Stepwise mutation of a minibinder against chorismate mutase

The target was chorismate mutase from Bacillota.

Target sequence: MRGVRGAITVEEDRKEAIWSAAATLVETMLRENGIAPETIGAAIFSATEDLVSAFPSAGVRARVDGFDAVPLFDARQLAIEGSLPHCIRVLLLVDTEKGQKDIRHIYLGGAAKLRPDLAGA

Starting binder sequence: SMAMERNMMLNFEYFYREHADEIAGMSMDEVMSKFMDKYGHGYKMDEEIYNRMKARFSAYMEAQRQ

Backbone model:
């Protein structure tokens, strides 16, 4: 089992914006890692306190093929001073033969700054 | 770095999906400026990387029009 991380920022607190961002992020995570939804044991979402208009997990279930049977969970992201606002984070737990270093974590929108390996560019 | 440029390319694809109509008539320098203003804060850029990414973004946009 491996964890795959993703994060994305959302333009505004609105259902369509939240759903579109969450679906885009998860689709990119699947594509970049070659993940079939059948191999996903669970998908855990968090949203910052400023995103209250929709469940990110519902957007993924509605828009990403194969997620009907995947266990989904939404959490409130910790409100830490100075942390990135308007942010959805995802953790996928995946059955895979890939090594830890072969997993590609995905950071979109303003969330690109959350990637430690990007800081040194 | 290869990892940074790969992430930037994925981030541009996301940006394009969100802004395609708005940027359709812009020059590539205008597109680059808008992308960097919105999402560029996590990337370290020099002239070589800027020009390489501008070329990749241009090729991506051209491919979407077909």
């Amino acid at each position: 089992m491996r964890g795959v991380r993703g994060a994305i920022t959302v333009e505004e607190d609105r259902k369509e914006a939240i759903w579109s961002a969450a679906a885009t992020l998860v689709e990119t995570m699947l594509r970049e890692n070659g993940i079939a939804p059948e191999t996903i044991g669970a998908a855990i979402f968090s949203a910052t306190e400023d995103l209250v208009s929709a469940f990110p997990s519902a957007g993924v279930r509605a828009r990403v093929d194969g997620f009907d049977a995947v266990p989904l969970f939404d959490a409130r992201q910790l409100a830490i001073e100075g942390s990135l606002p308007h942010c959805i984070r995802v953790l996928l737990l995946v059955d895979t033969e890939k090594g830890q270093k072969d997993i590609r974590h995905i950071y979109l929108g303003g969330a690109a700054k959350l990637r430690p390996d990007l800081a040194g560019a | 770095s290869m990892a940074m440029e790969r992430n930037m390319m994925l981030n541009f694809e996301y940006f394009y999906r969100e802004h395609a109509d708005e940027i359709a008539g812009m020059s590539m320098d205008e597109v680059m400026s808008k992308f960097m203003d919105k999402y560029g804060h996590g990337y370290k850029m020099d002239e070589e990387i800027y020009n390489r990414m501008k070329a990749r973004f241009s090729a991506y946009m051209e491919a979407q029009r077909q």

All structures and binding outcomes described here were computed rather than measured.

The first step introduced R17E and K44R into the starting design, which served as the initial baseline. Binder Arg17, in helix 1, had hydrogen-bonded to target Thr24, while the loop residue Lys44 had grazed target Ala119. With these mutations, the complex was predicted to be far less stable. No reliable pose emerged, leaving the cause unclear, and neither mutation was kept.

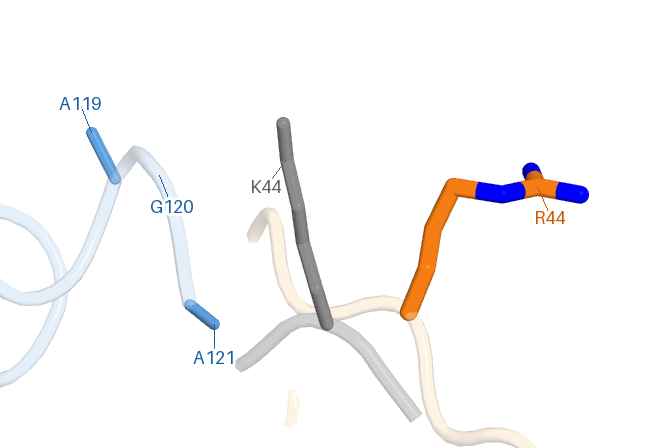
K44R overlaid on the earlier pose near target Ala119, Gly120 and Ala121, with the old side chain gray, the new one orange and target residues blue. Only one of the repeated predictions is pictured each time, with dashes for its possible hydrogen bonds; the discussion ignores those that don't recur across predictions.

R6E and N11M both lay in helix 1. Binder Arg6 had formed a salt bridge with target Glu32, close to Arg104, and binder Asn11 had rested against target Leu108 and Gly109, hydrogen-bonding to the latter's backbone. The variant showed greatly reduced predicted binding and was discarded. It could not be placed confidently, but glutamate might repel Glu32, and methionine lacks the amide that bonded to the backbone.

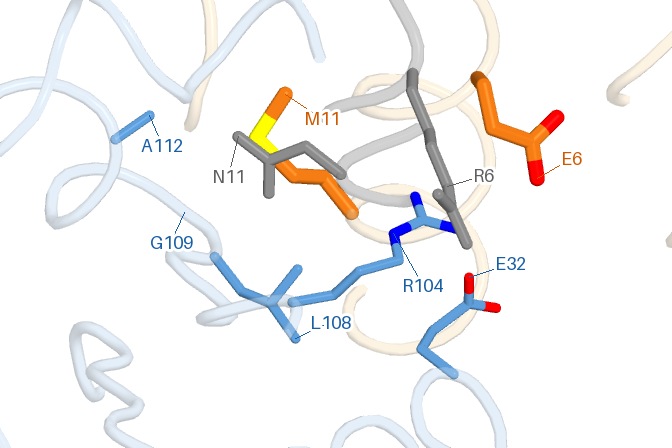
R6E and N11M with target Glu32, Arg104, Leu108 and Gly109.

L10N was paired with K44L. Binder Leu10, in helix 1, had lain against target Thr28 and Glu32, whereas Lys44 had only brushed target Ala119. Computed binding strength seemed lower than for the baseline, which was retained. The pose was uncertain, although a small polar asparagine would plausibly cover that target helix less well than leucine.

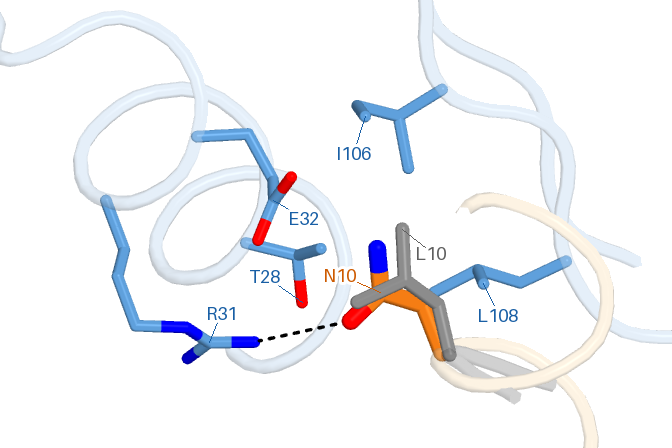
L10N with target Thr28, Arg31 and Glu32.

The next step combined N11M with Y39F. Binder Asn11 had bonded to the backbone of target Gly109, and Tyr39, in binder helix 2, had touched that glycine and hydrogen-bonded to target Glu11. On acquiring both mutations, the binder was expected to form a much less stable complex, and they were dropped. No dependable pose was found. Each mutation removed a hydrogen-bonding group, so either could have contributed.

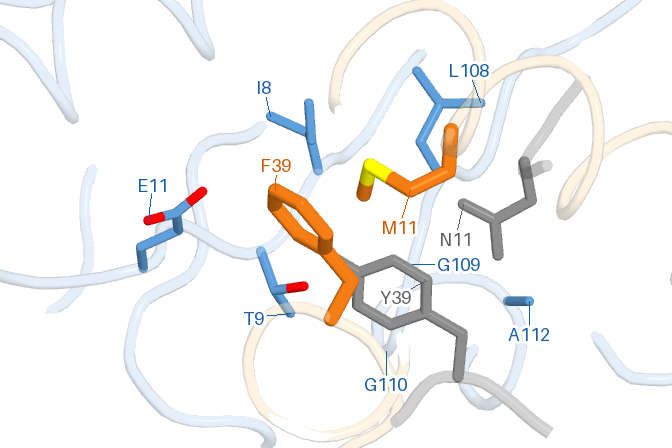
N11M and Y39F with target Glu11, Leu108 and Gly109.

E18Q and K44M replaced binder Glu18, a helix 1 residue without persistent target contact, and Lys44, at the edge of target Ala119. The variant showed improved predicted binding and became the baseline. Gln18 settled against target Glu11, Met44 made no lasting contact, and binder Asn7 lost its packing with target Leu118. Removing a negative charge near Glu11 may have eased repulsion, although the mutations were not tested separately.

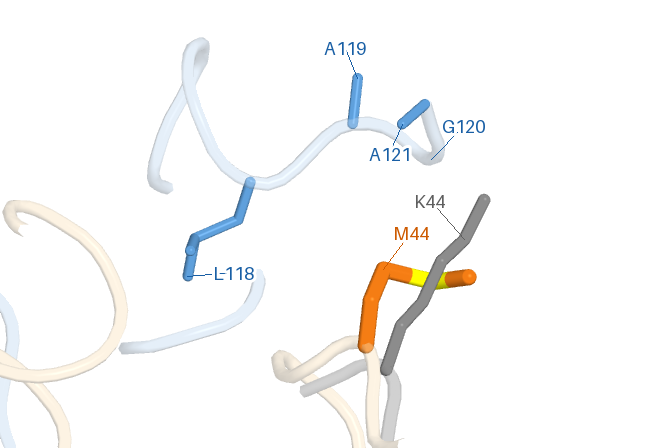
K44M with target Leu118, Ala119, Gly120 and Ala121.

A3P and R6H followed. Binder Ala3, in the N-terminal loop, had no consistent contact in this baseline, while Arg6 had paired with target Glu32 beside the like charge of target Arg104. Modelled binding strength appeared higher than for the baseline, and both mutations were carried forward. His6 hydrogen-bonded to Glu32 and Arg104, and Pro3 lightly touched target Asp117. A largely neutral histidine may suit this site of mixed charge, though proline could also have helped.

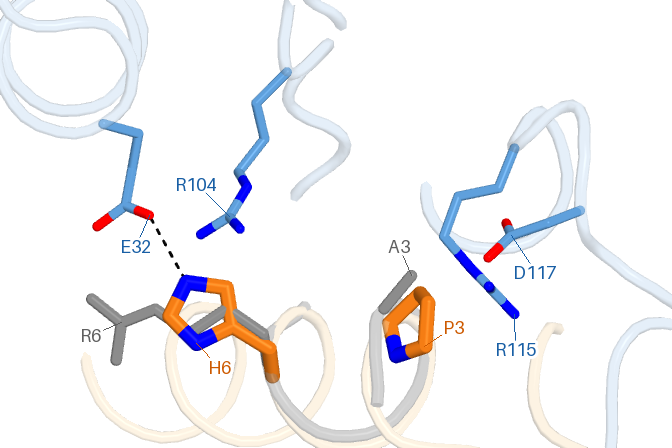
R6H and A3P with target Glu32, Arg104, Arg115 and Asp117.

N11T and Y43E altered binder Asn11, which had contacted target Leu108 and Gly109, and the loop residue Tyr43, which had leaned on target Ala112. With this pair, the complex was predicted to be far less stable, and the baseline stood. Thr11 kept the backbone hydrogen bond but not the packing, and Glu43 made no steady contact. Binder Met4 and Asn7 also lost their packing with target Arg115. New contacts, including a salt bridge from binder Arg17 to target Glu27, apparently did not compensate.

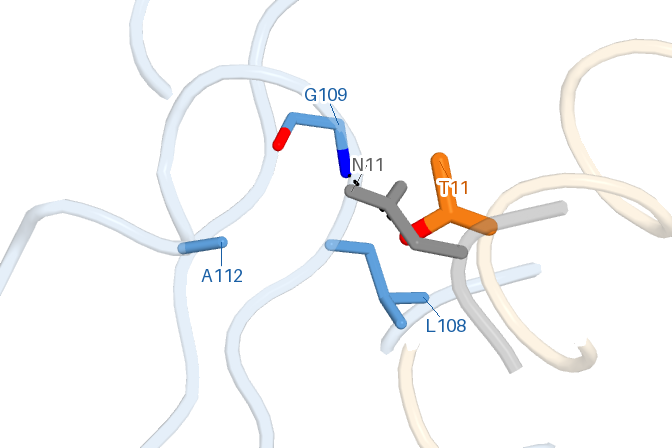
N11T with target Leu108, Gly109 and Ala112.

N11T was then combined with N7Y. Binder Asn7, in helix 1, had bonded to the backbone of target Tyr107 and touched Arg115, while binder Asn11 had engaged target Leu108 and Gly109. The variant showed sharply reduced predicted binding and was rejected. Tyr7 bonded instead to the backbone of target His105 and lay against Ile106, Tyr107 and Arg115. Thr11 held Gly109 but not Leu108, and binder His6 lost its bond to target Arg104. Threonine's shorter, branched side chain may have fitted poorly in both variants carrying it.

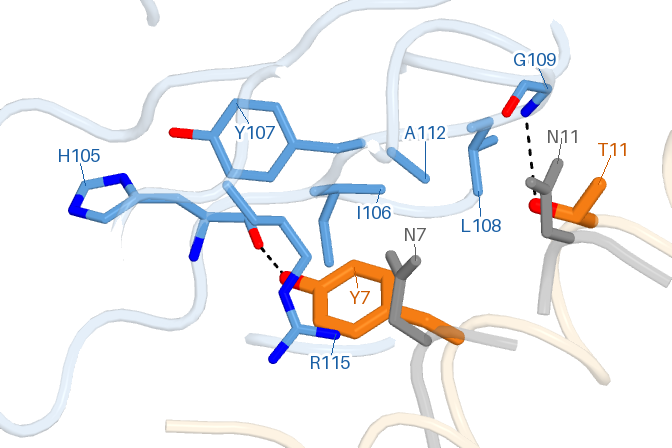
N7Y and N11T with target His105, Ile106, Tyr107, Gly109 and Arg115.

N7L and K38G changed binder Asn7, bonded to the backbone of target Tyr107, and Lys38, which had reached from binder helix 2 to form a salt bridge with target Glu11. Computed binding strength seemed lower than for the baseline, and the pair was dropped. Leu7 still touched target Arg115, while Gly38 merely skimmed target Gly110. Loss of the hydrogen bond and salt bridge was a likely cause, and glycine may also have loosened the helix.

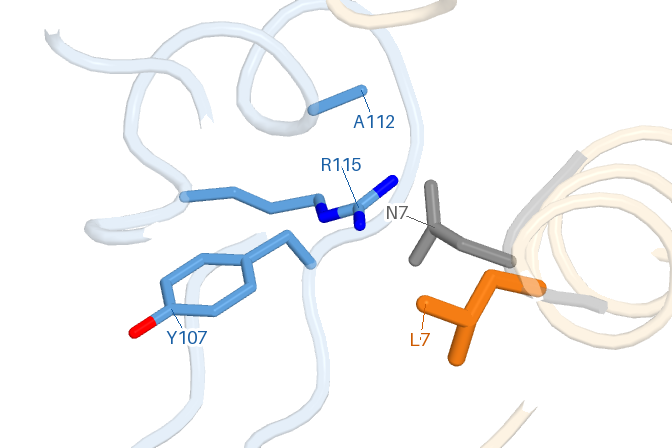
N7L with target Tyr107, Ala112 and Arg115.

Y14W was tried with Y39F. Binder Tyr14, in helix 1, had nestled against target Ile8, Leu108 and Gly109 and bonded to the Thr9 backbone, while binder Tyr39 had bonded to target Glu11. With these mutations the complex was expected to be less stable, and neither was adopted. Trp14 contacted target Ile8, Ala21 and Thr24, and Phe39 contacted target Gly109 and Gly110. Aromatic packing thus persisted but probably could not replace the hydroxyl hydrogen bonds.

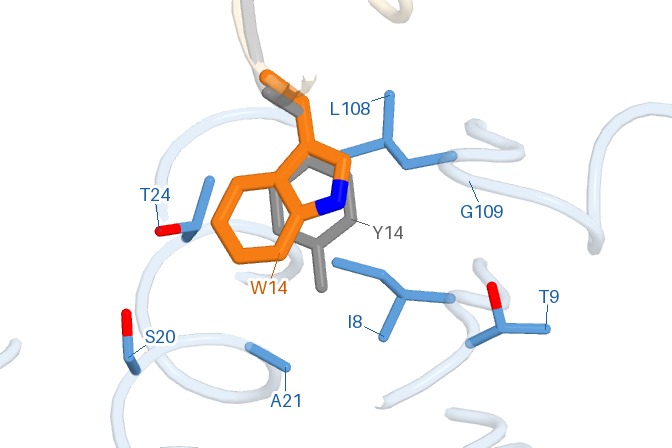
Y14W with target Ile8, Thr9, Ala21 and Thr24.

Y14D and K38S replaced binder Tyr14, seated against target Ile8, Leu108 and Gly109, and Lys38, the partner of target Glu11. The variant showed much weaker predicted binding and was set aside. No convincing pose was obtained. Aspartate would presumably leave the ring's space unfilled and put charge on a nonpolar surface, while serine could not form the salt bridge.

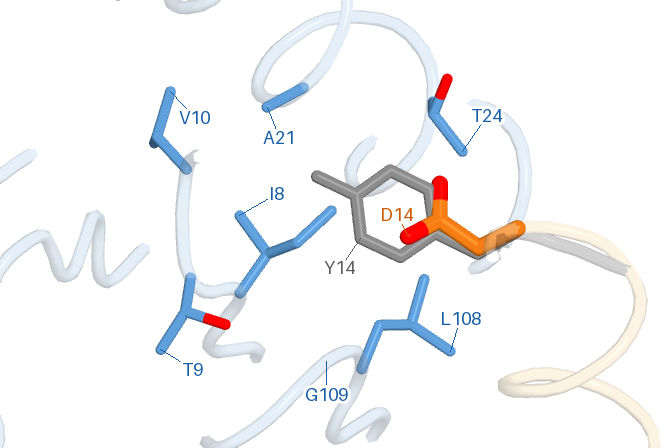
Y14D overlaid on the earlier pose, with target Ile8, Thr9, Leu108 and Gly109.

R17L and Q64K came next. Binder Arg17 had hydrogen-bonded to target Thr24, and Gln64, in binder helix 3, had no regular target contact. Predicted binding strength appeared higher than for the baseline, which this variant replaced. Leu17 only grazed target Ser20 and Thr24, and Lys64 remained unengaged. Elsewhere, binder Tyr14 gained packing with target Ala21, and binder His19 bonded to target Glu11. Helix 1 may have seated better, but both contacts had also appeared in rejected variants and did not fully explain the gain.

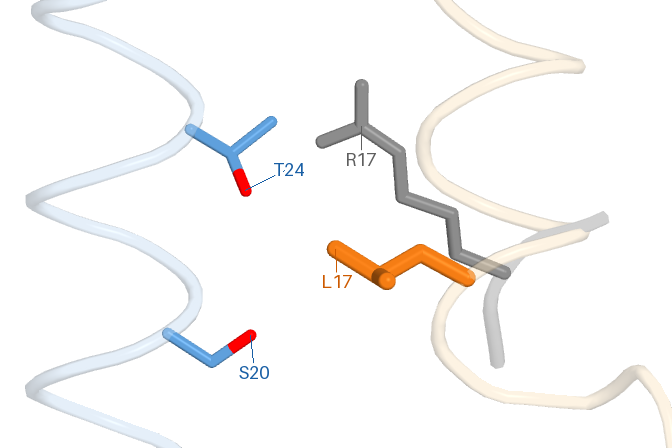
R17L with target Ser20 and Thr24.

M2I and N11H changed binder Met2, a loop residue without lasting contact, and Asn11, which had adjoined target Leu108 and bonded to Gly109. Once the binder acquired them, the modelled complex was far less stable, and the baseline was kept. The pose was unresolved. Since Met2 had no steady partner, a poor fit of the bulkier histidine against the target backbone seemed the likelier cause.

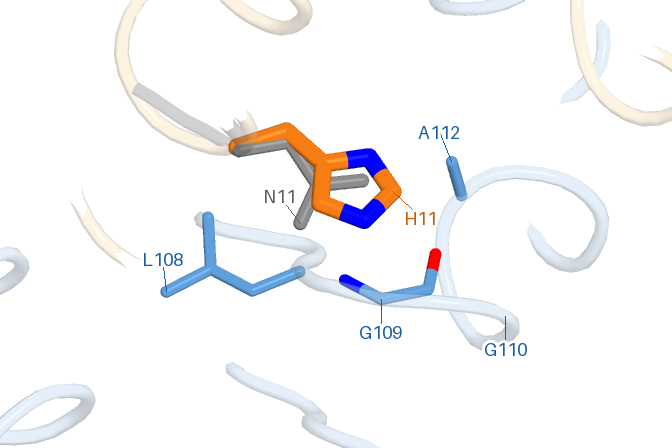
N11H with target Leu108, Gly109, Gly110 and Ala112.

H6L and N7E affected binder His6, hydrogen-bonded to target Glu32, and Asn7, bonded to the backbone of target Tyr107. The variant showed reduced computed binding and was not retained. Leu6 scarcely reached target Glu32 and Arg104, while Glu7 lay against Tyr107 and formed a salt bridge with target Arg115. That charge pair was apparently worth less than the hydrogen bonds lost.

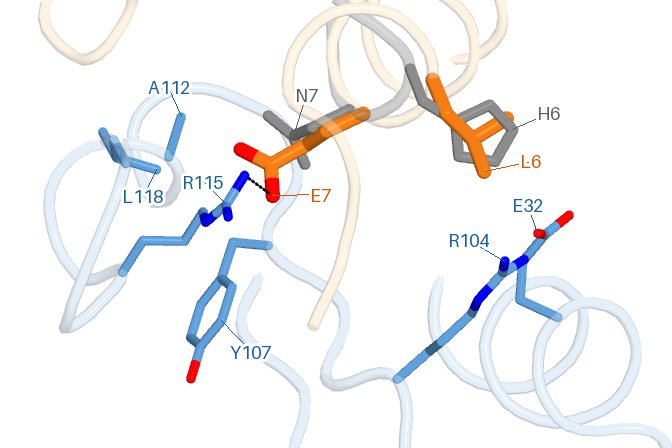
H6L and N7E with target Glu32, Arg104, Tyr107 and Arg115.

M4E and L10K were both in helix 1, where binder Met4 had brushed target Arg115 and Leu10 had covered target Thr28 and Glu32. Modelled binding strength seemed far lower than for the baseline, which remained in place. Glu4 formed a salt bridge with Arg115, and Lys10 kept the packing and paired with Glu32, but came close to target Arg31. Repulsion there, and the cost of stripping water from charged groups, may have outweighed the new bridges.

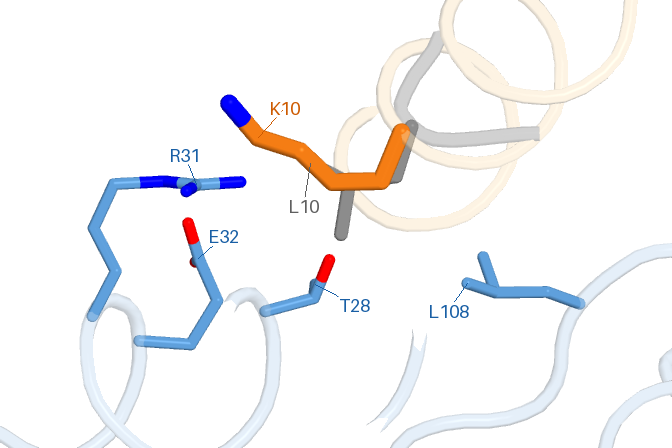
L10K with target Thr28, Arg31 and Glu32.

Y39L and G42S lay in helix 2. Binder Tyr39 had rested on target Gly109, and the backbone of binder Gly42 had hydrogen-bonded to target Arg115. With both mutations, the complex was predicted to be much less stable, and they were discarded. Leu39 still met Gly109, but Ser42 lost the bond and only skimmed target Lys113 and Ala119. Serine may have disturbed a close approach that glycine allowed, despite new contacts from binder Met4 and Met44 to the target's C-terminal tail.

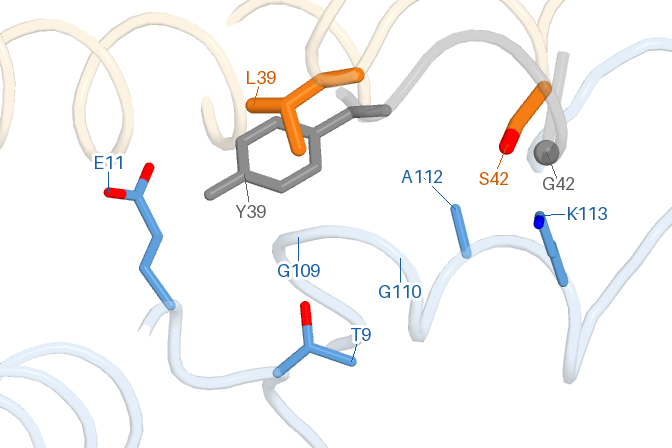
Y39L and G42S with target Glu11, Gly109, Ala112 and Lys113.

Another step joined N11M to K38Y. Binder Asn11 had bonded to the backbone of target Gly109, and Lys38 had paired with target Glu11. The variant showed greatly reduced predicted binding and was dropped. As with the other N11M variants, no trustworthy pose resulted. This pointed to a need for the Asn11 amide, although the accompanying mutation had removed a polar contact each time.

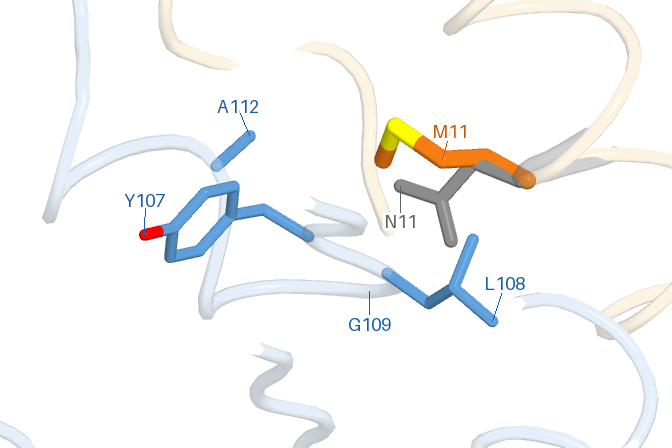
N11M with target Tyr107, Leu108, Gly109 and Ala112.

L10W and Y14V replaced binder Leu10, against target Thr28 and Glu32, and binder Tyr14, among target Ile8, Ala21, Thr24 and Gly109. Computed binding strength appeared far below that of the baseline, which was unchanged. The binder could not be positioned reliably. Tryptophan may have been too bulky for its site, and valine too short to fill the tyrosine's.

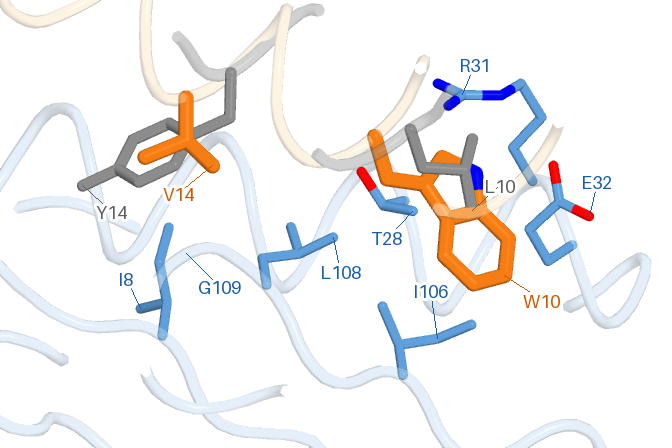
L10W and Y14V with target Ile8, Thr28, Glu32 and Gly109.

Y14F and Y43F each removed a hydroxyl. Binder Tyr14 had bonded to the backbone of target Thr9, and binder Tyr43 had lain against target Ala112 and Arg115. With these mutations the complex was expected to be far less stable, and neither was kept. Phe14 still touched target Ile8, Thr24 and Gly109 but lacked the bond, Phe43 lost steady contact, and binder Gln18 and His19 disengaged from target Glu11. One or both hydroxyls probably helped to position the binder.

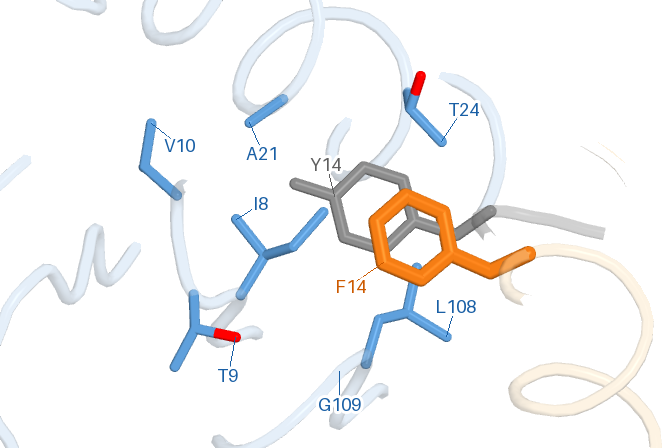
Y14F with target Ile8, Thr9, Thr24 and Gly109.

The best design overall carried A3P, R6H, R17L, E18Q, K44M and Q64K. It was predicted to bind far better than the starting design, with a confidently modelled interface.

Final binder sequence: SMPMEHNMMLNFEYFYLQHADEIAGMSMDEVMSKFMDKYGHGYMMDEEIYNRMKARFSAYMEAKRQ

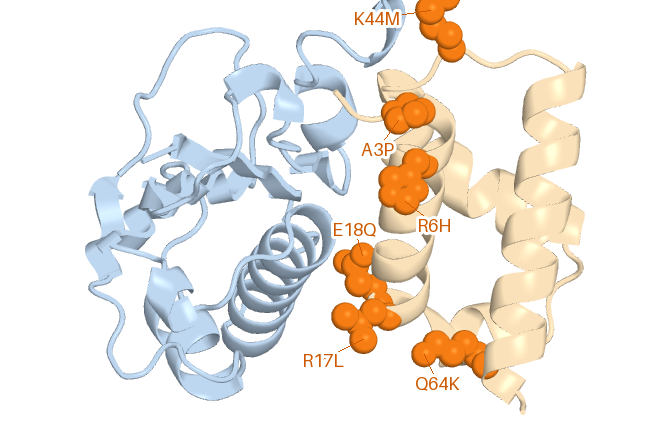
The final complex, with the target pale blue, the binder pale orange and side chains that differ from the start shown as orange spheres.

Taken together, the predictions favored a binder whose first helix hydrogen-bonded to the target backbone, with Asn7 reaching target Tyr107, Asn11 reaching target Gly109, and Tyr14 reaching target Thr9. Short amides were preferred at positions 7 and 11, and a hydroxyl-bearing ring at position 14, where it also covered target Ile8, Ala21 and Thr24. Position 10 favored a medium-sized nonpolar side chain against target Thr28 and Glu32, and position 6 a largely neutral hydrogen-bonding partner for Glu32.

Around target Glu11, the predictions favored neutral polar or positive binder residues, namely Gln18, His19 and Lys38. Binder Tyr39, Gly42 and Tyr43 completed the interface, supplying rings against target Gly109 and Ala112 and a backbone bond to target Arg115. Peripheral binder positions 3, 17, 44 and 64 accommodated change.

The predictions disfavored variants that gave up the backbone hydrogen bonds, replaced the interface tyrosines, or put polar, charged or bulky residues at position 10, and added salt bridges did not rescue such variants. Because every step made two mutations, these preferences remained inferences at the level of single residues.